The target was the protein YffB, or possibly one domain of it, and the site was a mostly helical patch on its surface. The binder was an antibody Fv, numbered here sequentially along each chain rather than by an antibody scheme. All structures and effects on binding were computed, so they are presumably reasonable guesses but not measurements.

Target sequence: MKVYGITNCNTVKKAVDWLKANHVDYEFHDFKKLGVSEEKLQEWNQKAGYEKFMNKQGLTWKQLDPAVKESVKGEAEALPLLQQKTSMIKRPVIEDGGFLYFGFDENVYKQHFLK

Starting design: VH: QVQLVQSGAEVKKPGSSVKVSCKASGYTFSGLTSSWVRQAPGQGLEYLGIIILIFRLTNYNEKFKGRVTITADKSTSTAYMELSSLRSEDTAVYYCARSPLFPDDDDDFGFVWGQGTMVTVSS VL: DVVMTQSPLSLPVTLGQPASISCRSSQSDDDSEGDTWLYWFQQRPGQSPRRLIYKDSNRPSGVPDRFSGSGSGTDFTLKISRVEAEDVGVYYCMQSKRLHYTFGQGTKLEIK

Here is the predicted structure of the unmutated complex.
Amino acid sequence: MKVYGITNCNTVKKAVDWLKANHVDYEFHDFKKLGVSEEKLQEWNQKAGYEKFMNKQGLTWKQLDPAVKESVKGEAEALPLLQQKTSMIKRPVIEDGGFLYFGFDENVYKQHFLK
Amino acid sequence: QVQLVQSGAEVKKPGSSVKVSCKASGYTFSGLTSSWVRQAPGQGLEYLGIIILIFRLTNYNEKFKGRVTITADKSTSTAYMELSSLRSEDTAVYYCARSPLFPDDDDDFGFVWGQGTMVTVSS
Amino acid sequence: DVVMTQSPLSLPVTLGQPASISCRSSQSDDDSEGDTWLYWFQQRPGQSPRRLIYKDSNRPSGVPDRFSGSGSGTDFTLKISRVEAEDVGVYYCMQSKRLHYTFGQGTKLEIK
């Protein structure tokens, strides 16, 4: 089971603390150190759609040149942008076999990991 | 810090084409825009077009539609502008300019200009 | 297209005196996040343009503090508090809010 994120994120900390408290083993993938592959982003897009994991509410998106923002019409622009700037990927990403979840929700985690 | 070096001056005949190169150095090639501007002798600045490199998306000034082609080679950090069907009115200095895609990453970087390339169109 | 109109087009100035250049945009250059995508460039004789002011009022490293930009929406001003001999050249405003970037006509600053 893989957790994608960054170490200095409160939501990632909440998720990791929950996993440790419930004895769920995981491998951590640090976006800052390792980035993310185009293939992985295409996989997430096929399963969930990029809109589920693209964060337009943060400072990184809001500070973009307006011409660039208006150019993002779909996955063809969104996925290269997310690979270039992984801070716009909603964190953490939980990948466990066929299970894929963006963010932390205690009830969603319980249903998957503790049943 | 970005440094832009353009190809050398060219003398062309009417009806021919010119291709000007612009090589960036001093950073990893990624997430850039490359725009092209010209200046006829004694005249002001005129936008030709832009390429947004990671989107492979171009935008051209409608005045030049069909005559301007902007491309890029990621492996060499080089952008190109080709102007076809040259006329004497196309005699100008051609500039490239580059900005990061994420201006908040380097506010001192955006809109760095190349040295210019003189293109002279004469019979 | 956004039309950028500069005034004056010719600006003779006495050394040490202030100078002011106006730029008017036919459309707002402000975005929905409160940033203003208006640049000022300086082109000295025989040189390529260089960035003087970015995003309306920000001065890059290496630009003297006698240069300042101000304005919002459609009306912008470049000021030089005390003109020096090295300030001779042509000054251009440019909007970058829309992909067809557009420039003012240029203001030629000369020492009289």

The target's site combined hydrophobic residues, including L64, V68 and L81, with polar and charged ones, including Q63, D65, Q84 and K85. Each mutant was made from and compared with the reference, the best design up to that point.

The first mutant combined heavy-chain G31->H, F55->K and D104->Q. The glycine had grazed target Q84, the phenylalanine had covered V68, S71, V72, E77 and L81, and the aspartate had rested against Q63. Predicted binding was reduced. No reliable complex emerged, perhaps because lysine put a charge against hydrophobic residues, though any of the mutations could have contributed.

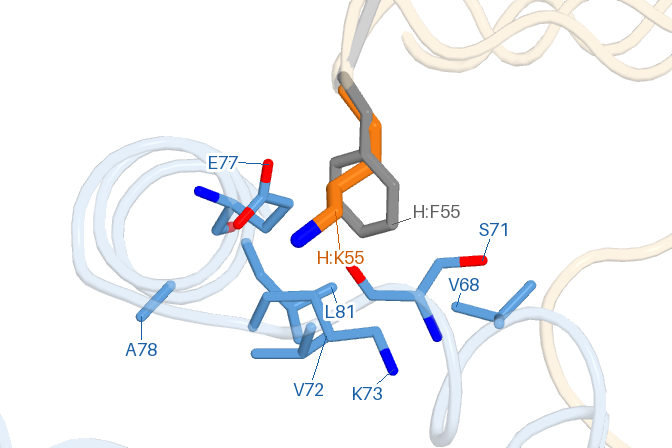
Heavy-chain F55->K overlaid on the reference pose near target V68, E77 and L81, with the old side chain gray, the new one orange and target residues blue. Only one of the repeated predictions is pictured each time, with dashes for its possible hydrogen bonds; the description keeps to bonds found in a majority of the models.

Next came heavy-chain I54->W and F102->T. The isoleucine had touched target P80 and L81, while the phenylalanine had sat among T60, L64, L81, Q84 and K85. This mutant ranked lower, and its placement was uncertain. Threonine may have been too small, or tryptophan too bulky.

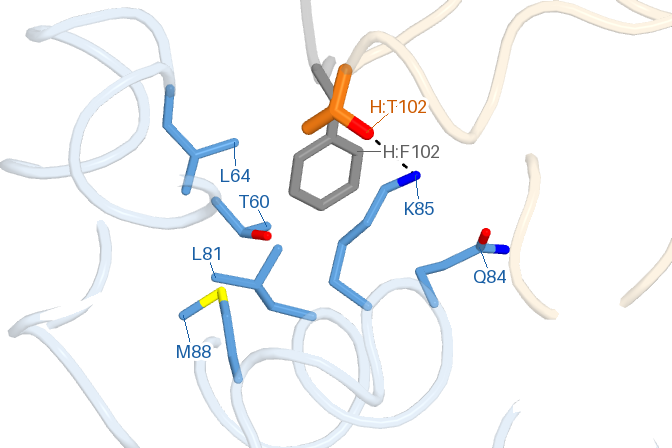
Heavy-chain F102->T with target T60, L64, L81 and K85.

Heavy-chain S30->F and L101->T were tried with light-chain E33->K. The original residues had, respectively, brushed target Q84, leaned on V68 and met K62. Predicted affinity decreased. Without a dependable structure, lost hydrophobic contact and repulsion between lysines were only possible explanations.

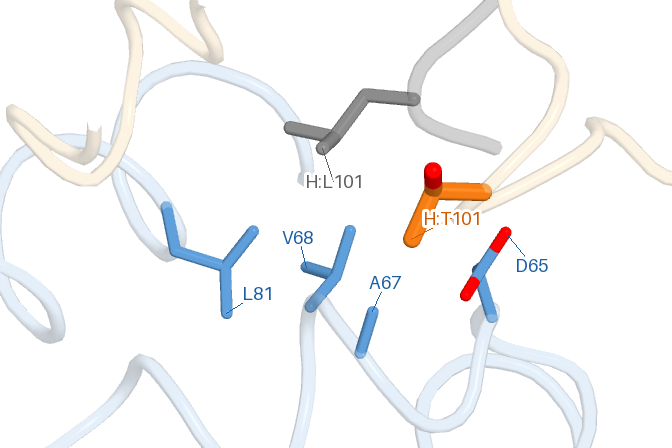
Heavy-chain L101->T overlaid on the reference pose near target D65 and V68.

Heavy-chain I52->L, F55->L and F102->E changed an isoleucine that skimmed target S71 and both phenylalanines adjoining target L81. Together they were predicted to diminish binding. The pose was unresolved, but burying glutamate near the target's leucines would plausibly be costly.

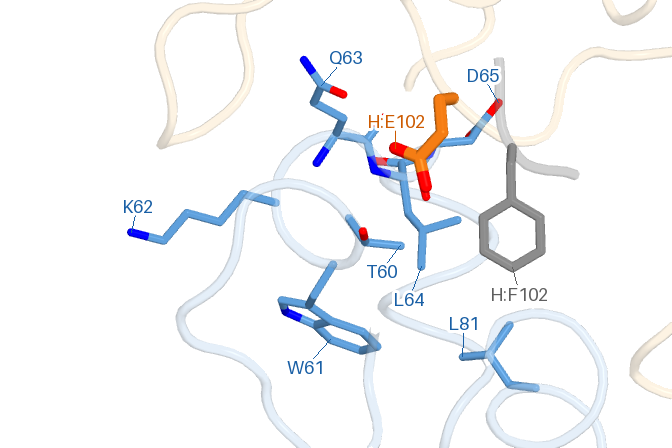
Heavy-chain F102->E overlaid on the reference pose near target L64, D65 and L81.

In CDR-L3, light-chain L99->I and Y101->V replaced a leucine lying against target A67 and a tyrosine just reaching D65. The pair ranked lower and could not be placed reliably. Both new side chains branch near the backbone, which might have disturbed the loop.

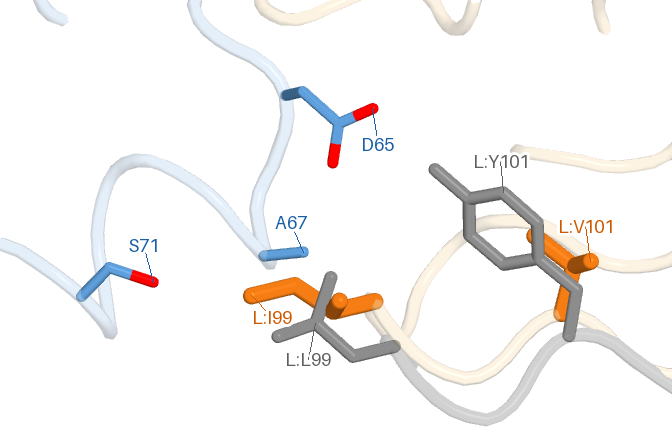
Light-chain L99->I and Y101->V overlaid on the reference pose near target D65, A67 and S71.

Heavy-chain S30->T and P103->L altered marginal contacts, the serine's with target Q84 and the proline's with Q63 and D65. Predicted binding improved, and this became the reference. Threonine remained peripheral, but leucine lay against target D65 and formed a backbone-to-backbone hydrogen bond with Q63. Heavy-chain L101 gained a similar bond with target D65, and CDR-H2 gained contacts with V68 and Q84. Meanwhile, heavy-chain D105 lost its salt bridge to target K85, and light-chain W37 lost contact with target L64 and D65. Proline lacks an amide hydrogen and restricts the backbone, so removing it may have let CDR-H3 pair with the target.

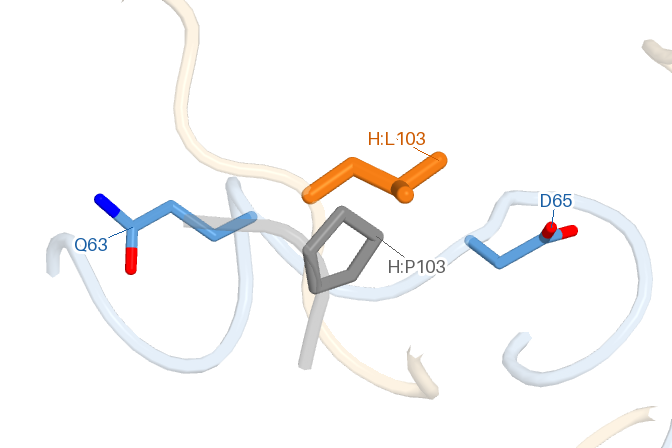
Heavy-chain P103->L with target Q63 and D65.

The following mutant carried heavy-chain F29->N, I54->Y and L101->V. The phenylalanine had made no consistent contact, the isoleucine had met target P80 and Q84, and the leucine had touched V68 while bonding to D65. It ranked far lower, with no trustworthy pose. Losing the phenylalanine may have undermined CDR-H1 from within, or tyrosine may have crowded the interface.

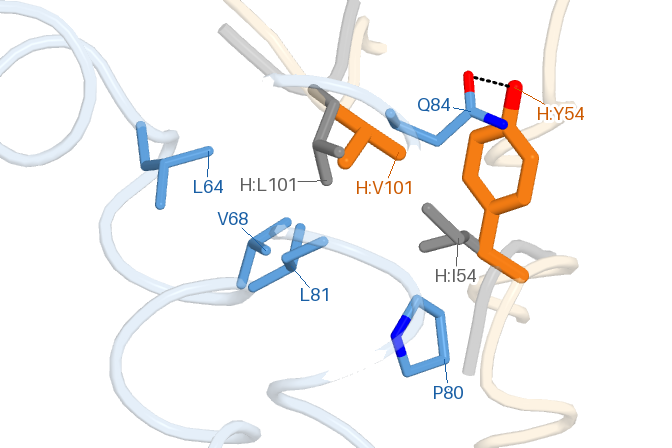
Heavy-chain L101->V and I54->Y with target V68, P80, L81 and Q84.

Heavy-chain L101->I and D104->P replaced that same leucine and an aspartate now only grazing target Q63. Predicted affinity decreased sharply. The arrangement was uncertain, but proline could have distorted the neighbouring hydrogen-bonded backbone.

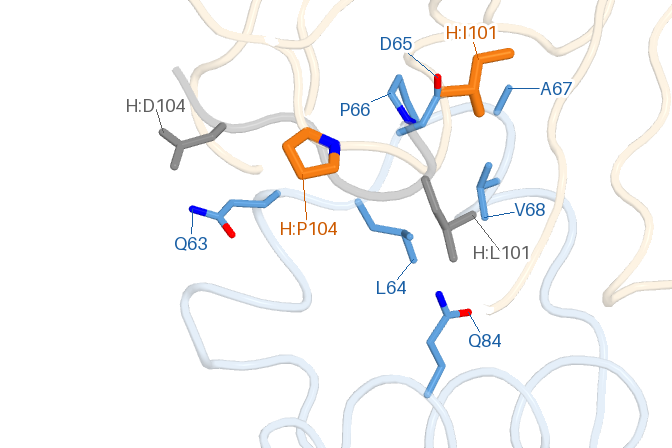
Heavy-chain L101->I and D104->P overlaid on the reference pose near target Q63, D65 and V68.

Heavy-chain F102->R was paired with light-chain E33->L. The ring had nestled among target T60, Q63, L64, L81 and K85, and the glutamate had touched K62. Predicted binding was reduced, and no clear pose emerged. Arginine probably suited this partly hydrophobic surface poorly, although its effect was not isolated.

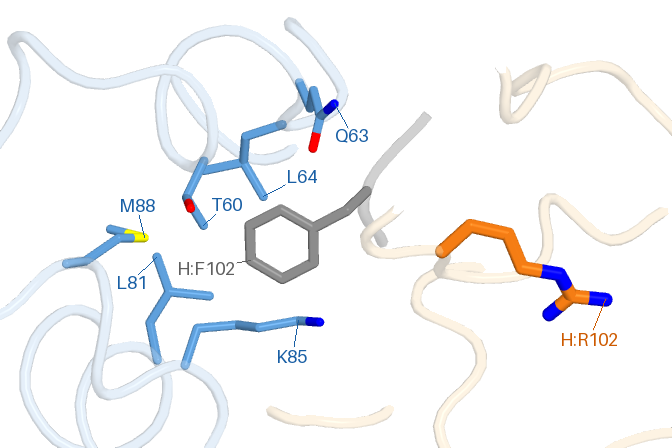
Heavy-chain F102->R overlaid on the reference pose near target L64, L81 and K85.

Light-chain K97->L, made alone, replaced a lysine in glancing contact with target P66, A67 and E70. It was predicted to boost binding and was kept. Leucine settled against target P66, whose nonpolar ring likely favored a hydrophobic partner.

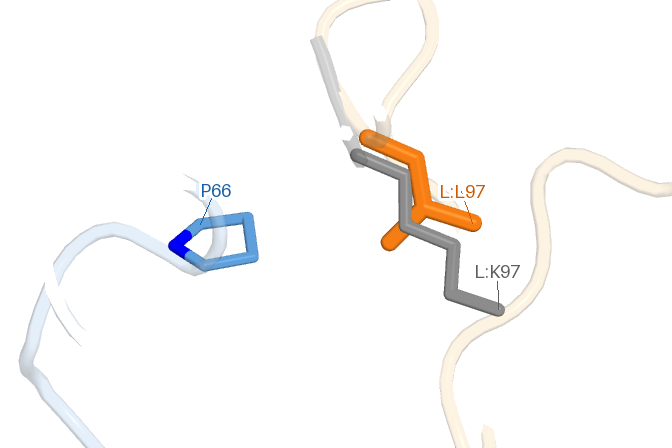
Light-chain K97->L with target P66.

Heavy-chain L101->V then returned alongside light-chain Y101->R. The leucine had contacted target V68 and bonded to D65, while the tyrosine had rested on A67. This mutant ranked higher and became the reference. Valine preserved the backbone bond, arginine formed a salt bridge with target D65, and heavy-chain L103 gained contact with that aspartate. The charge pairing was a plausible cause, and valine's presence here suggested that it had not caused the earlier steep drop by itself.

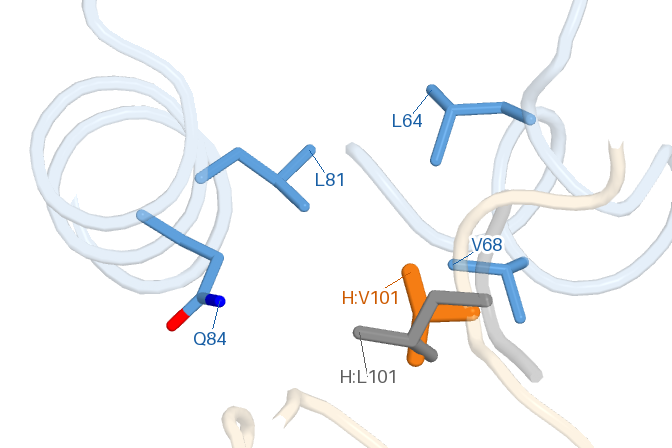
Heavy-chain L101->V with target L64, V68 and L81.

Heavy-chain G31->D added a side chain where glycine had scarcely reached target Q84. Predicted binding was essentially unchanged, so glycine stayed. Aspartate hydrogen-bonded to target Q84, perhaps only repaying the cost of shedding water.

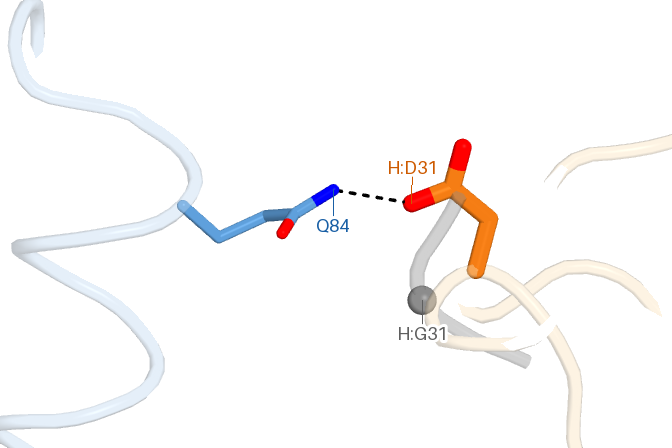
Heavy-chain G31->D with target Q84.

Heavy-chain F55->I removed the ring spanning target V68, S71, V72, E77 and L81. The mutant ranked about the same and was not adopted. Isoleucine retained the contacts with target E77 and L81, suggesting that the ring's wider reach was dispensable.

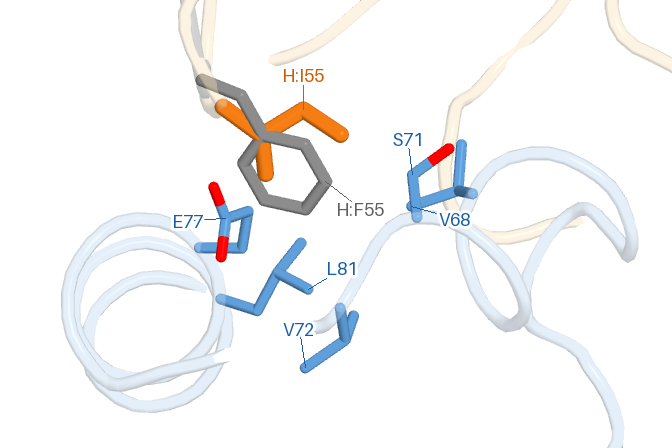
Heavy-chain F55->I with target V68, S71, V72, E77 and L81.

Heavy-chain F55->I reappeared with heavy-chain I54->L and D104->E. Besides that ring, these replaced an isoleucine against target P80 and Q84 and an aspartate against Q63. Predicted affinity increased, and all three were carried forward. The new isoleucine again met target E77 and L81, leucine added L81 to its predecessor's contacts, and glutamate kept Q63 while forming a salt bridge with K85. Since the ring's replacement had been neutral alone, glutamate's longer reach or leucine's fit probably mattered more.

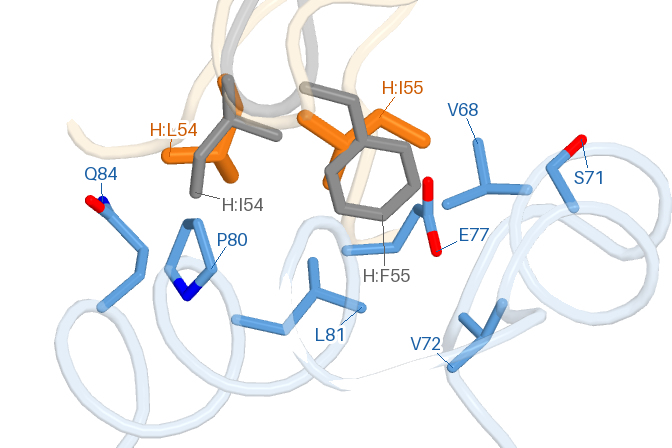
Heavy-chain F55->I and I54->L with target E77, P80, L81 and Q84.

Heavy-chain E104->W exchanged the glutamate engaging target Q63 and K85 for a large aromatic residue. Predicted binding was greatly reduced. Tryptophan lay against target T60 and K85, but this apparently could not replace the salt bridge and the Q63 contact.

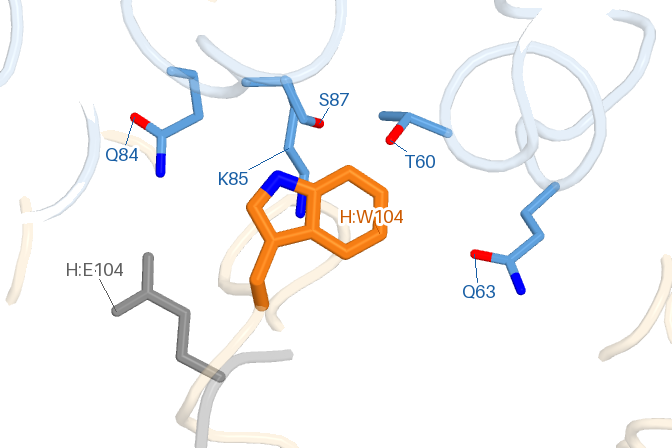
Heavy-chain E104->W near target T60, Q63 and K85, with the reference overlaid on the mutant's pose.

Heavy-chain E104->D shortened the same glutamate, while light-chain W37->Y changed a ring resting on target P66. The mutant ranked lower. Tyrosine still met target P66, whereas aspartate only brushed Q63 and made no bridge to K85. Charge without sufficient reach seemed inadequate, though the smaller ring may also have contributed.

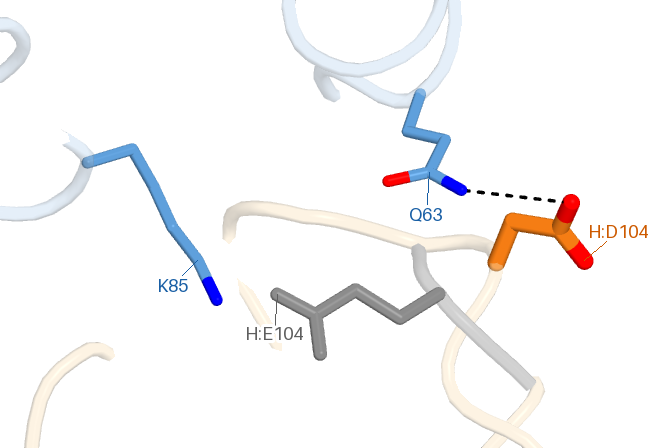
Heavy-chain E104->D with target Q63 and K85.

The best design overall therefore carried heavy-chain S30->T, I54->L, F55->I, L101->V, P103->L and D104->E, with light-chain K97->L and Y101->R. It ranked far higher than the start, and its interface was predicted with confidence.

Final design: VH: QVQLVQSGAEVKKPGSSVKVSCKASGYTFTGLTSSWVRQAPGQGLEYLGIIILLIRLTNYNEKFKGRVTITADKSTSTAYMELSSLRSEDTAVYYCARSPVFLEDDDDFGFVWGQGTMVTVSS VL: DVVMTQSPLSLPVTLGQPASISCRSSQSDDDSEGDTWLYWFQQRPGQSPRRLIYKDSNRPSGVPDRFSGSGSGTDFTLKISRVEAEDVGVYYCMQSLRLHRTFGQGTKLEIK

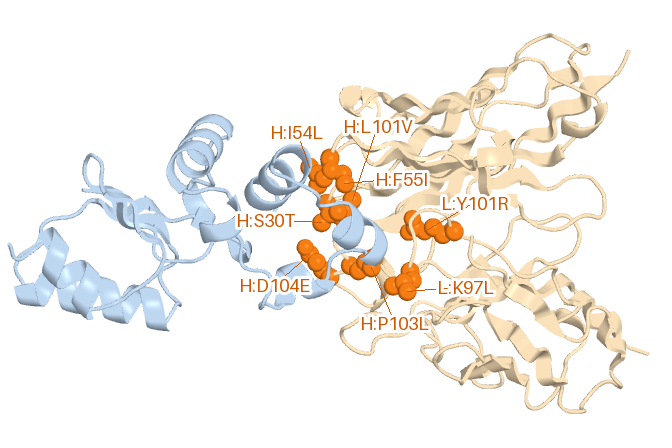
The final complex, with the target pale blue, the binder pale orange and side chains that differ from the start as orange spheres.

The predictions favored an interface centred on CDR-H3. Heavy-chain V101 and L103 paired their backbones with target D65 and Q63, while heavy-chain F102 covered the surface around target L64, L81 and M88. Long charged side chains complemented this core, with heavy-chain E104 reaching target K85 and light-chain R101 reaching target D65. Medium aliphatic residues at heavy-chain 54 and 55 suited the area around target L81, and the backbone of heavy-chain F29 bonded to target Q84. Hydrophobic light-chain W37, L97 and L99 covered target P66 and A67.

The clearest thing to avoid was trading glutamate for tryptophan at heavy-chain 104. More tentatively, because those mutations came in groups, the predictions disfavored aspartate there, proline at heavy-chain 103 or 104, polar or charged residues at heavy-chain 55 or 102, and large aromatic rings at heavy-chain 54.